Side-chain swaps in a nanobody against a DUF1801 domain-containing protein

The target is a DUF1801 domain-containing protein from Cytophagales, possibly a single domain of it.

Target sequence: MTLQQLHDELRRQLLDIDGMTSQPYVSTTGNTPKGGIEEFKLIGKPFAGLRLTDKFLMLYLMPLHESPNLDAQYGHRLKSVRSGKSCLKITKPEKLDREAVDAILDKGARQWF

Starting nanobody, numbered sequentially along the chain like the target: EVQLVESGGGLVQPGGSLRLSCAASGRTDGVDLMGWYRQAPGKGRELVAGINVRSGSTGYADSVKGRFTISRDNAKNTLYLQMNSLRPEDTAVYYCAFNVIGRLTTTSRDPKYWGQGTLVTVSS

In silico complex, binder last:
């Protein structure tokens, strides 16, 4: 599996959630990365983000930051790719625990607002 | 099971208001999310508003944010959608639904219980 294939699978999975929309991320402060992030909002509330480069995939998962119980339950399984509170940096697709991500997306969406 | 009956639709001029109701009968145990979808002619269903029945938190699609308000009367087991500043593009059949978030793939299969819908027409 390539980084592009992982990106496409995650993007499809996010957009299959009812009420999910995507748009280019627009920084309001000027202190965040620009240009390359696709922001996913669940009924208007930021939920996730994707940024693909030739060297890595960034997956931003707001439920991992906003829900201490999801972090407690699944955060340990994501430690090898974690790059901050809500950010996962994936250089090799096989290092991502897809079961943990799938659970965070499903459970996070059920409680996001 | 649960049966849903939508009401409150009708013909209204642009800028007008309508209040939709969704009466639920039967068991609502295990329902954690409720919402309103709409379906315009020739288009798929769009989730426009949702409410978490445990926390009371709400969410809205960008196309309706600031104009639509979802609310719930727990005592009457009734879900509401207040629609203000209506526009012609809001014309659609509106459906209430339970368990509206957390399903993958198709909207036609993912609220477990659909209502029959109520038509909203916004036209001058």
């Amino acid at each position: 599996m390539t980084l592009q294939q992982l990106h496409d699978e995650l993007r499809r999975q996010l957009l299959d959630i009812d009420g999910m929309t995507s748009q280019p991320y627009v920084s309001t402060t000027g202190n965040t990365p620009k240009g390359g992030i696709e922001e996913f909002k669940l009924i208007g509330k930021p939920f996730a983000g994707l940024r693909l480069t030739d060297k890595f995939l960034m997956l931003y998962l707001m439920p991992l930051h906003e829900s201490p119980n999801l972090d407690a339950q699944y955060g340990h399984r994501l430690k090898s790719v974690r790059s901050g509170k809500s950010c996962l940096k994936i250089t090799k697709p096989e290092k991502l625990d897809r079961e943990a991500v799938d659970a965070i997306l499903d459970k996070g969406a059920r409680q996001w607002f | 099971e649960v049966q849903l009956v939508e009401s409150g639709g009708g013909l209204v001029q642009p800028g007008g208001s309508l209040r939709l109701s969704c009466a639920a009968s039967g068991r609502t145990d295990g329902v954690d999310l409720m919402g309103w979808y709409r379906q315009a002619p020739g288009k798929g269903r769009e989730l426009v508003a949702g409410i978490n029945v445990r926390s009371g938190s709400t969410g809205y699609a960008d196309s309706v944010k600031g104009r639509f308000t979802i609310s719930r009367d727990n005592a009457k087991n009734t879900l509401y959608l207040q629609m203000n500043s209506l526009r012609p593009e809001d014309t659609a059949v509106y459906y209430c639904a339970f368990n509206v978030i957390g399903r993958l793939t198709t909207t036609s299969r993912d609220p477990k219980y659909w209502g029959q819908g109520t038509l909203v027409t916004v036209s001058s």

Every structure and outcome here is a computer prediction, and none has been confirmed by experiment.

The first variant is N52E, in the binder's CDR2, where Asn52 only grazes the target's Arg110, Gln111 and Phe113. With this swap in the starting design, predicted binding weakens, and the design stays unchanged. The variant has no reliable pose, but a carboxylate may be unwelcome near the backbone oxygens at the end of the target chain.

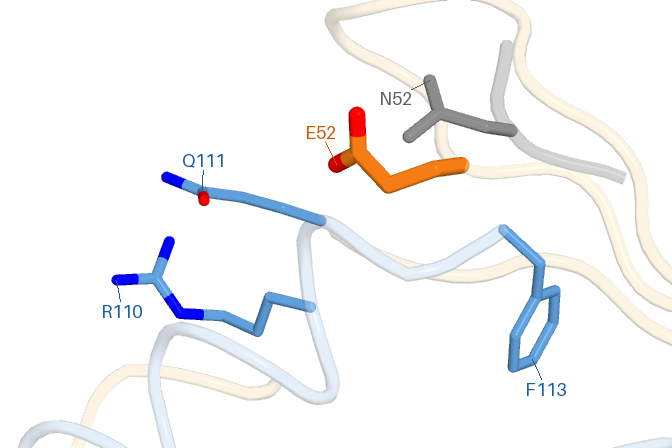
N52E beside the target's Arg110, Gln111 and Phe113, with the old side chain gray, the new one orange and target residues blue. Throughout, dashed lines are the polar contacts of just the one model drawn; a bond that most other predictions lack is treated as absent in the text.

T105K changes a CDR3 threonine that has no stable contact with the target. The swap increases predicted affinity and is carried forward. Lys105 hydrogen-bonds to the backbone of the target's Leu15, pairs backbones with Asp16 and lies against Asp16, Ile17 and Asp18. The binder's Gly102 and Arg103 also gain backbone bonds to Asp18, although Leu47 and Ile101 give up some packing. A long, positive side chain probably anchors CDR3 along this acidic stretch.

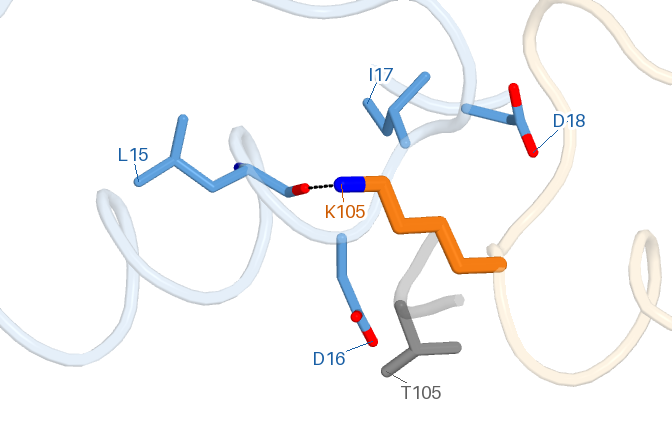
T105K with the target's Leu15, Asp16, Ile17 and Asp18.

K105G removes that lysine side chain from its place along the target's Leu15 to Asp18. Against the best design so far, the variant loses on predicted affinity. Gly105 makes no lasting contact, and the bonds from Gly102 and Arg103 to Asp18 disappear, suggesting that the backbone pairing depends on the lysine.

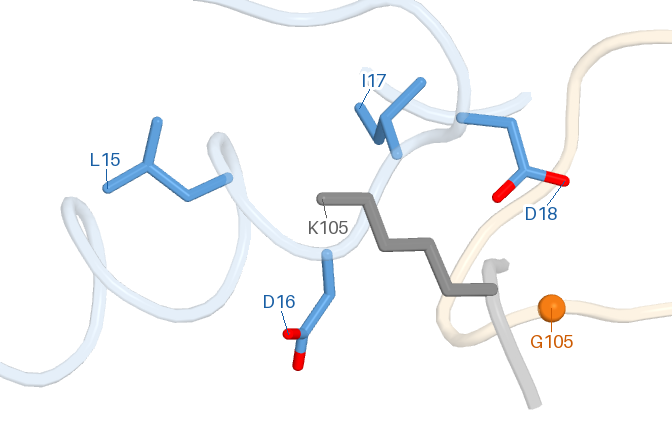
K105G with the target's Leu15, Asp16, Ile17 and Asp18.

S108D alters a CDR3 serine that touches and hydrogen-bonds to the target's Asp18. The swap loosens modelled binding. Asp108 sits close to Asp18, so a hydrogen bond has likely been traded for repulsion between like charges.

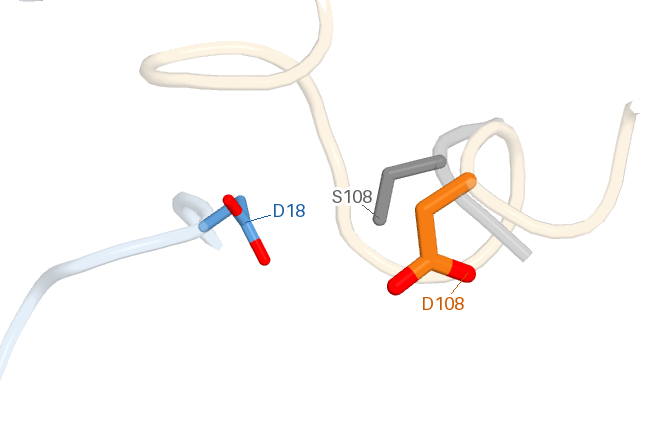
S108D with the target's Asp18.

I101S replaces the CDR3 isoleucine resting on the target's Ile43 and Phe113. Predicted affinity falls sharply, and the complex cannot be placed with confidence. Serine is presumably too small and polar to cover these hydrophobic residues.

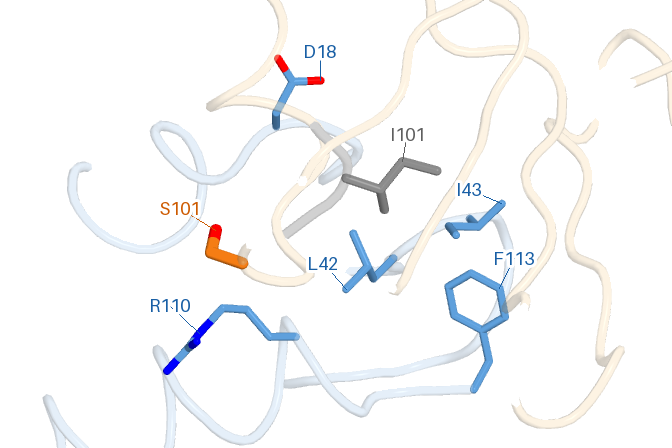
I101S with the target's Asp18, Leu42, Ile43, Arg110 and Phe113.

Next door, the binder's Val100 just brushes the target's Asp18. When V100R is introduced, binding is predicted to be much weaker. No dependable pose emerges. Despite the nearby acid, arginine may be too bulky here or may disturb the shape of CDR3.

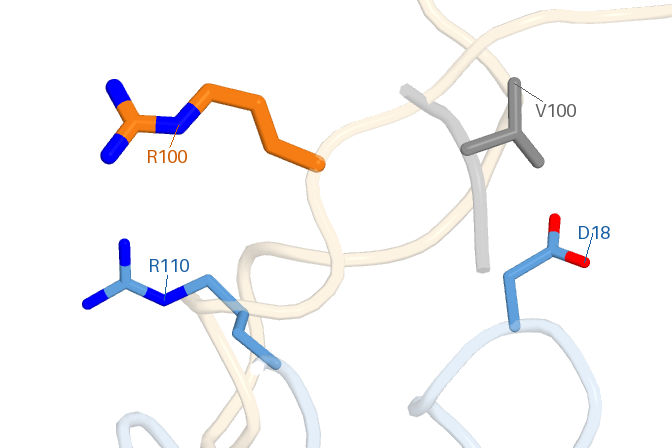
V100R with the target's Asp18 and Arg110.

K105Q puts a neutral, polar residue in place of the lysine bonded to the target's Leu15 and Asp16. The change decreases computed affinity. Gln105 only skims Asp16 to Asp18, and Gly102 loses its bond to Asp18. Reach and hydrogen-bonding ability seem insufficient without lysine's charge.

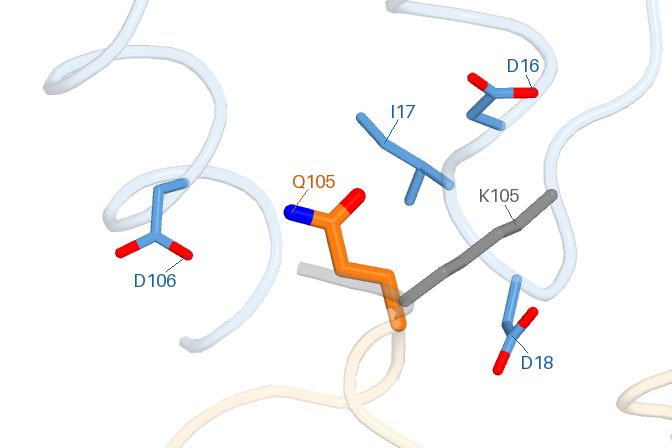
K105Q with the target's Asp16, Ile17, Asp18 and Asp106.

N52R returns to the binder's Asn52, which by now rests against the target's Phe113. This variant wins on predicted affinity and becomes the best design so far. Arg52 hydrogen-bonds to the Phe113 backbone. Elsewhere, the binder's Arg103 meets Arg110 and Thr106 bonds to Asp16, while Ser108 lets go of Asp18. A long, positive donor plausibly suits the same backbone oxygens that would repel glutamate.

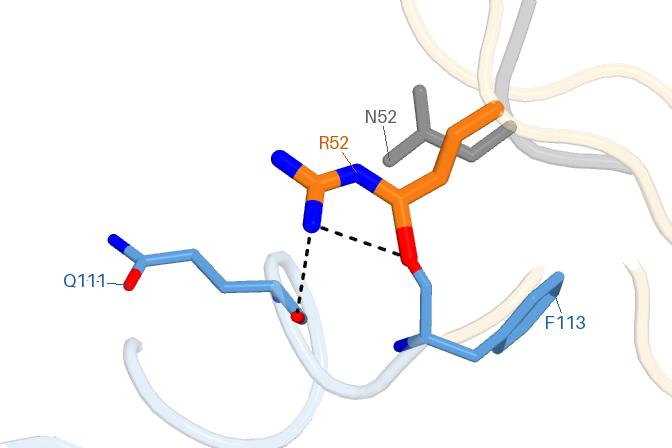
N52R with the target's Gln111 and Phe113.

L33E changes the CDR1 leucine that sits against the target's Phe113. The swap greatly loosens predicted binding and leaves the pose uncertain. Pressing a charge against an aromatic ring would probably cost both hydrophobic contact and hydration.

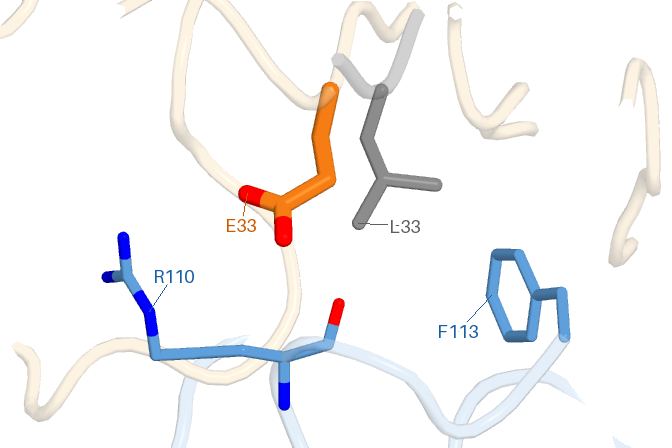
L33E with the target's Arg110 and Phe113.

G50S adds a small side chain to a CDR2 glycine that lightly touches the target's Ile43 and Phe113. Modelled affinity drops steeply. With no trustworthy pose to inspect, the likeliest explanation is that there is no room for a side chain.

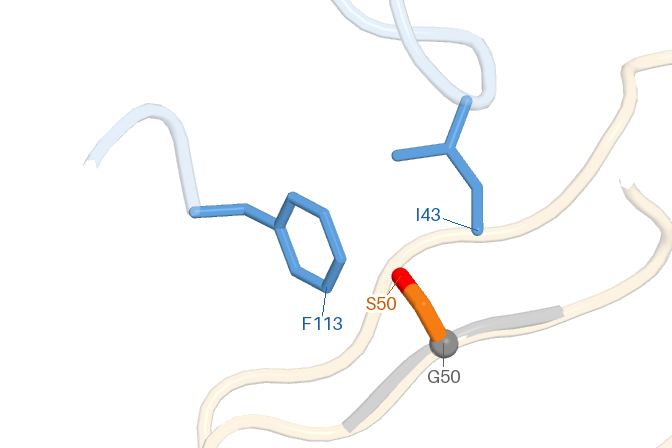
G50S with the target's Ile43 and Phe113.

L33F offers the target's Phe113 an aromatic neighbor in place of the binder's Leu33. With this swap, predicted binding is greatly weakened, and the pose is again unresolved. Taken with L33E, this suggests that the site needs leucine's size and shape as well as its hydrophobicity.

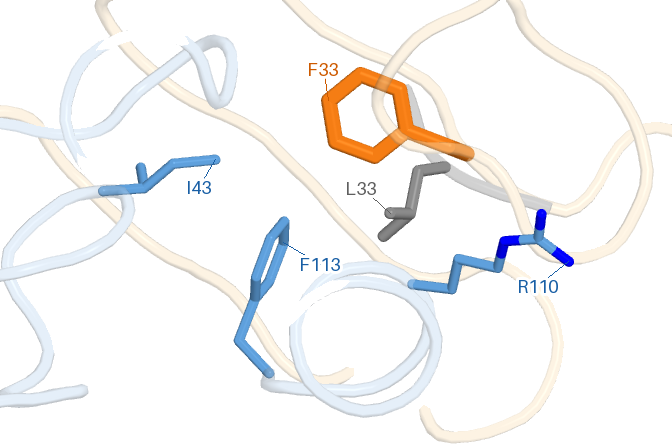
L33F with the target's Ile43, Arg110 and Phe113.

I51Y enlarges a CDR2 residue in marginal contact with the target's Phe113. The change leaves predicted affinity about the same and is not kept. Tyr51 is just as marginal, so this side chain probably contributes little to the interface.

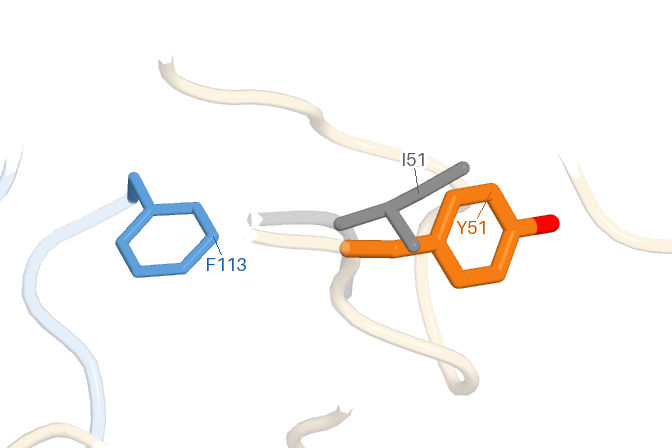
I51Y with the target's Phe113.

L104R replaces a CDR3 leucine that grazes the target's Gln13, Asp16 and Ile17. The variant comes out ahead on predicted affinity and is carried forward. Arg104 itself only brushes Asp16. The binder's Ser108 regains its bond to Asp18, while Val100 and Thr106 lose their contacts. These changes do not clearly explain the gain, though longer-range attraction to the acidic stretch may help.

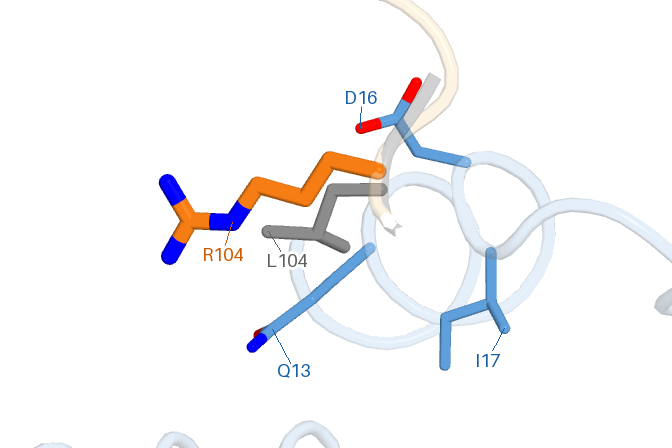
L104R with the target's Gln13, Asp16 and Ile17.

I101V trims one methyl group from the binder's Ile101, which now rests on the target's Phe113. The swap loosens computed binding considerably. Val101 contacts Leu42 and Ile43 instead. Like serine, valine may be too short to reach the ring.

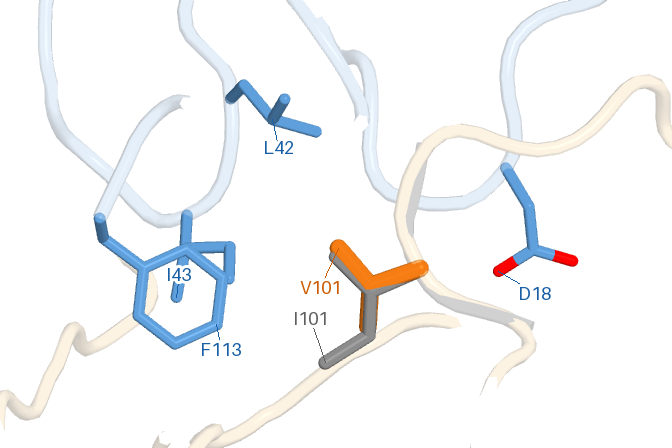
I101V with the target's Asp18, Leu42, Ile43 and Phe113.

S108D is tried again in the best design so far, where Ser108 is once more bonded to the target's Asp18. This time predicted affinity is far lower. Asp108 holds no stable target contact, which fits the two carboxylates being pushed apart.

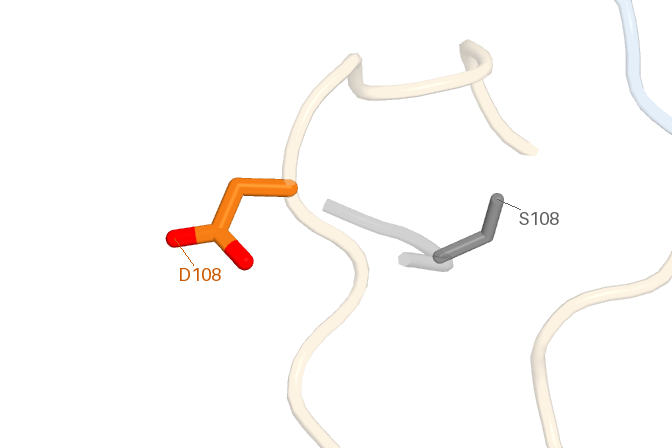
S108D, with no target residue near enough to be drawn.

R104T shortens and neutralizes the binder's Arg104, in slight contact with the target's Asp16. When it is introduced, modelled binding weakens. Thr104 only skims Asp16 and Ile17. Some contacts appear elsewhere, but the binder's Tyr60, Lys105 and Ser108 lose bonds to Gly44, Leu15 and Asp18, respectively. Arginine outperforming both leucine and threonine points to an indirect benefit of positive charge.

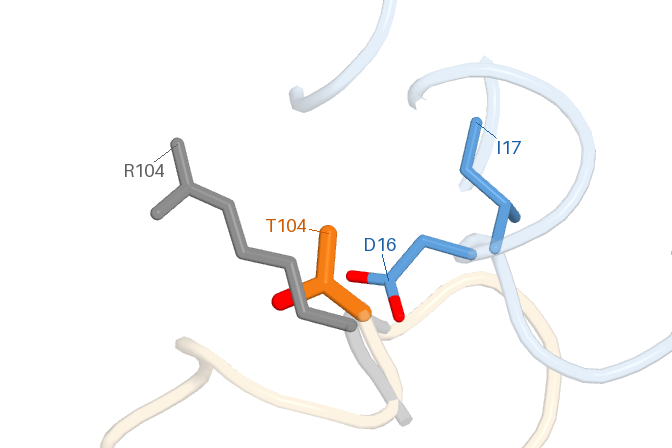
R104T with the target's Asp16 and Ile17.

G50V places a branched hydrophobic group where the binder's Gly50 lightly meets the target's Ile43 and Phe113. The change greatly decreases predicted affinity. Val50 does press against both residues, but Leu33 comes off Phe113, and Lys105 and Ser108 lose packing on Asp16 and Asp18. The added bulk probably acts as a wedge, consistent with the serine result.

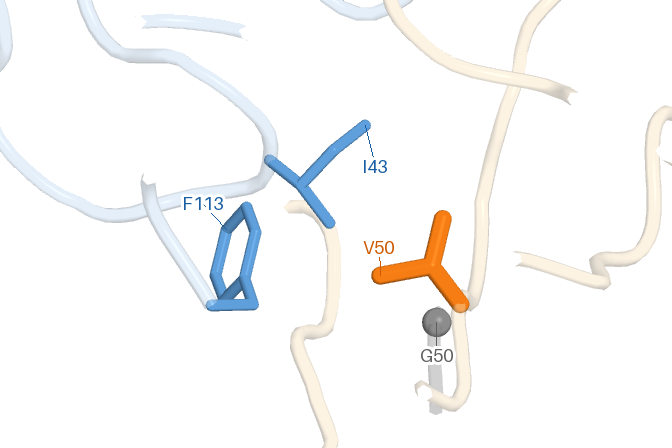
G50V with the target's Ile43 and Phe113.

K105T restores the original threonine in place of the lysine that bonds to the target's Leu15 and Asp16 and lies against Asp18. The variant loses heavily on predicted affinity. The pose shifts, Thr105 merely grazes the target's Asp106, and the binder's Gly102, Arg103 and Ser108 all lose their bonds to Asp18. The two added arginines apparently cannot replace the lysine anchor.

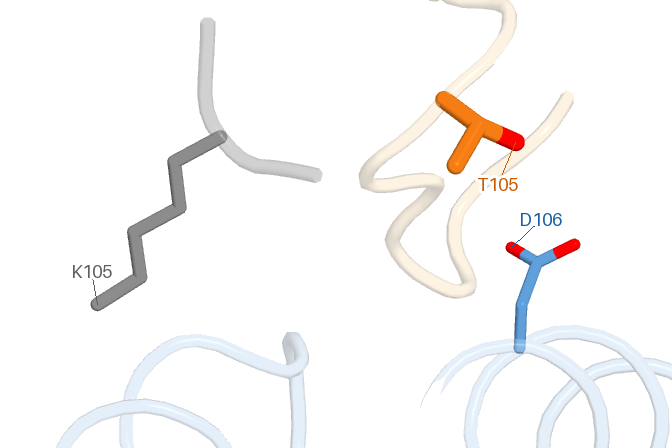
K105T with the target's Asp106.

The best design overall carries N52R, L104R and T105K. It is predicted to bind far better than the start, with a confidently modelled interface.

Final sequence: EVQLVESGGGLVQPGGSLRLSCAASGRTDGVDLMGWYRQAPGKGRELVAGIRVRSGSTGYADSVKGRFTISRDNAKNTLYLQMNSLRPEDTAVYYCAFNVIGRRKTTSRDPKYWGQGTLVTVSS

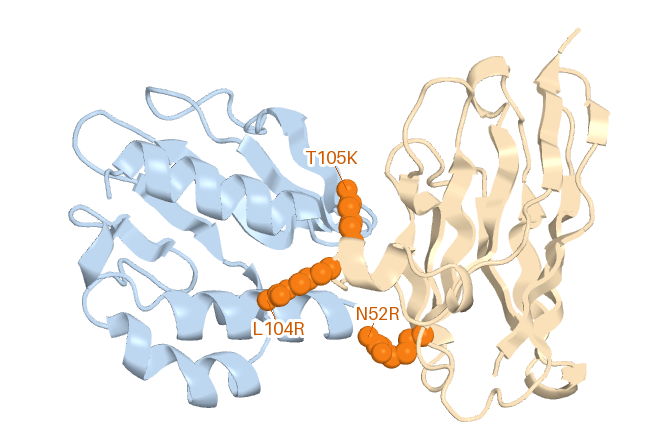
The final complex, with the target pale blue, the binder pale orange and the side chains changed from the start as orange spheres.

The predictions favor a binder that holds two parts of this target. Along the acidic stretch from Leu15 to Asp18, they favor lysine at binder position 105, which outperforms glycine, glutamine and threonine and appears to support backbone bonds from Gly102 and Arg103 to Asp18. Ser108 and the framework's Tyr37 supply neutral hydrogen bonds to Asp18, and arginine at 104 helps with little direct contact.

Around the target's Phe113, they favor a close aliphatic fit from Leu33 and Ile101, no side chain at position 50, and arginine at 52, which in the final model bonds to the backbones of Arg110 and Phe113. The framework also contributes, although no swap tests it: Leu47 rests on the target's Gly19 and Ile43, Tyr60 pairs backbones with Ile43 and Gly44, Lys65 bonds to Gly44, and Asp62 forms a salt bridge with Lys41.

The predictions argue against acidic residues at binder positions 33, 52 and 108, an aromatic ring at 33, shorter side chains at 101 and added bulk at 50. Positive charge is favored only in particular places, and arginine at 100 is strongly disfavored.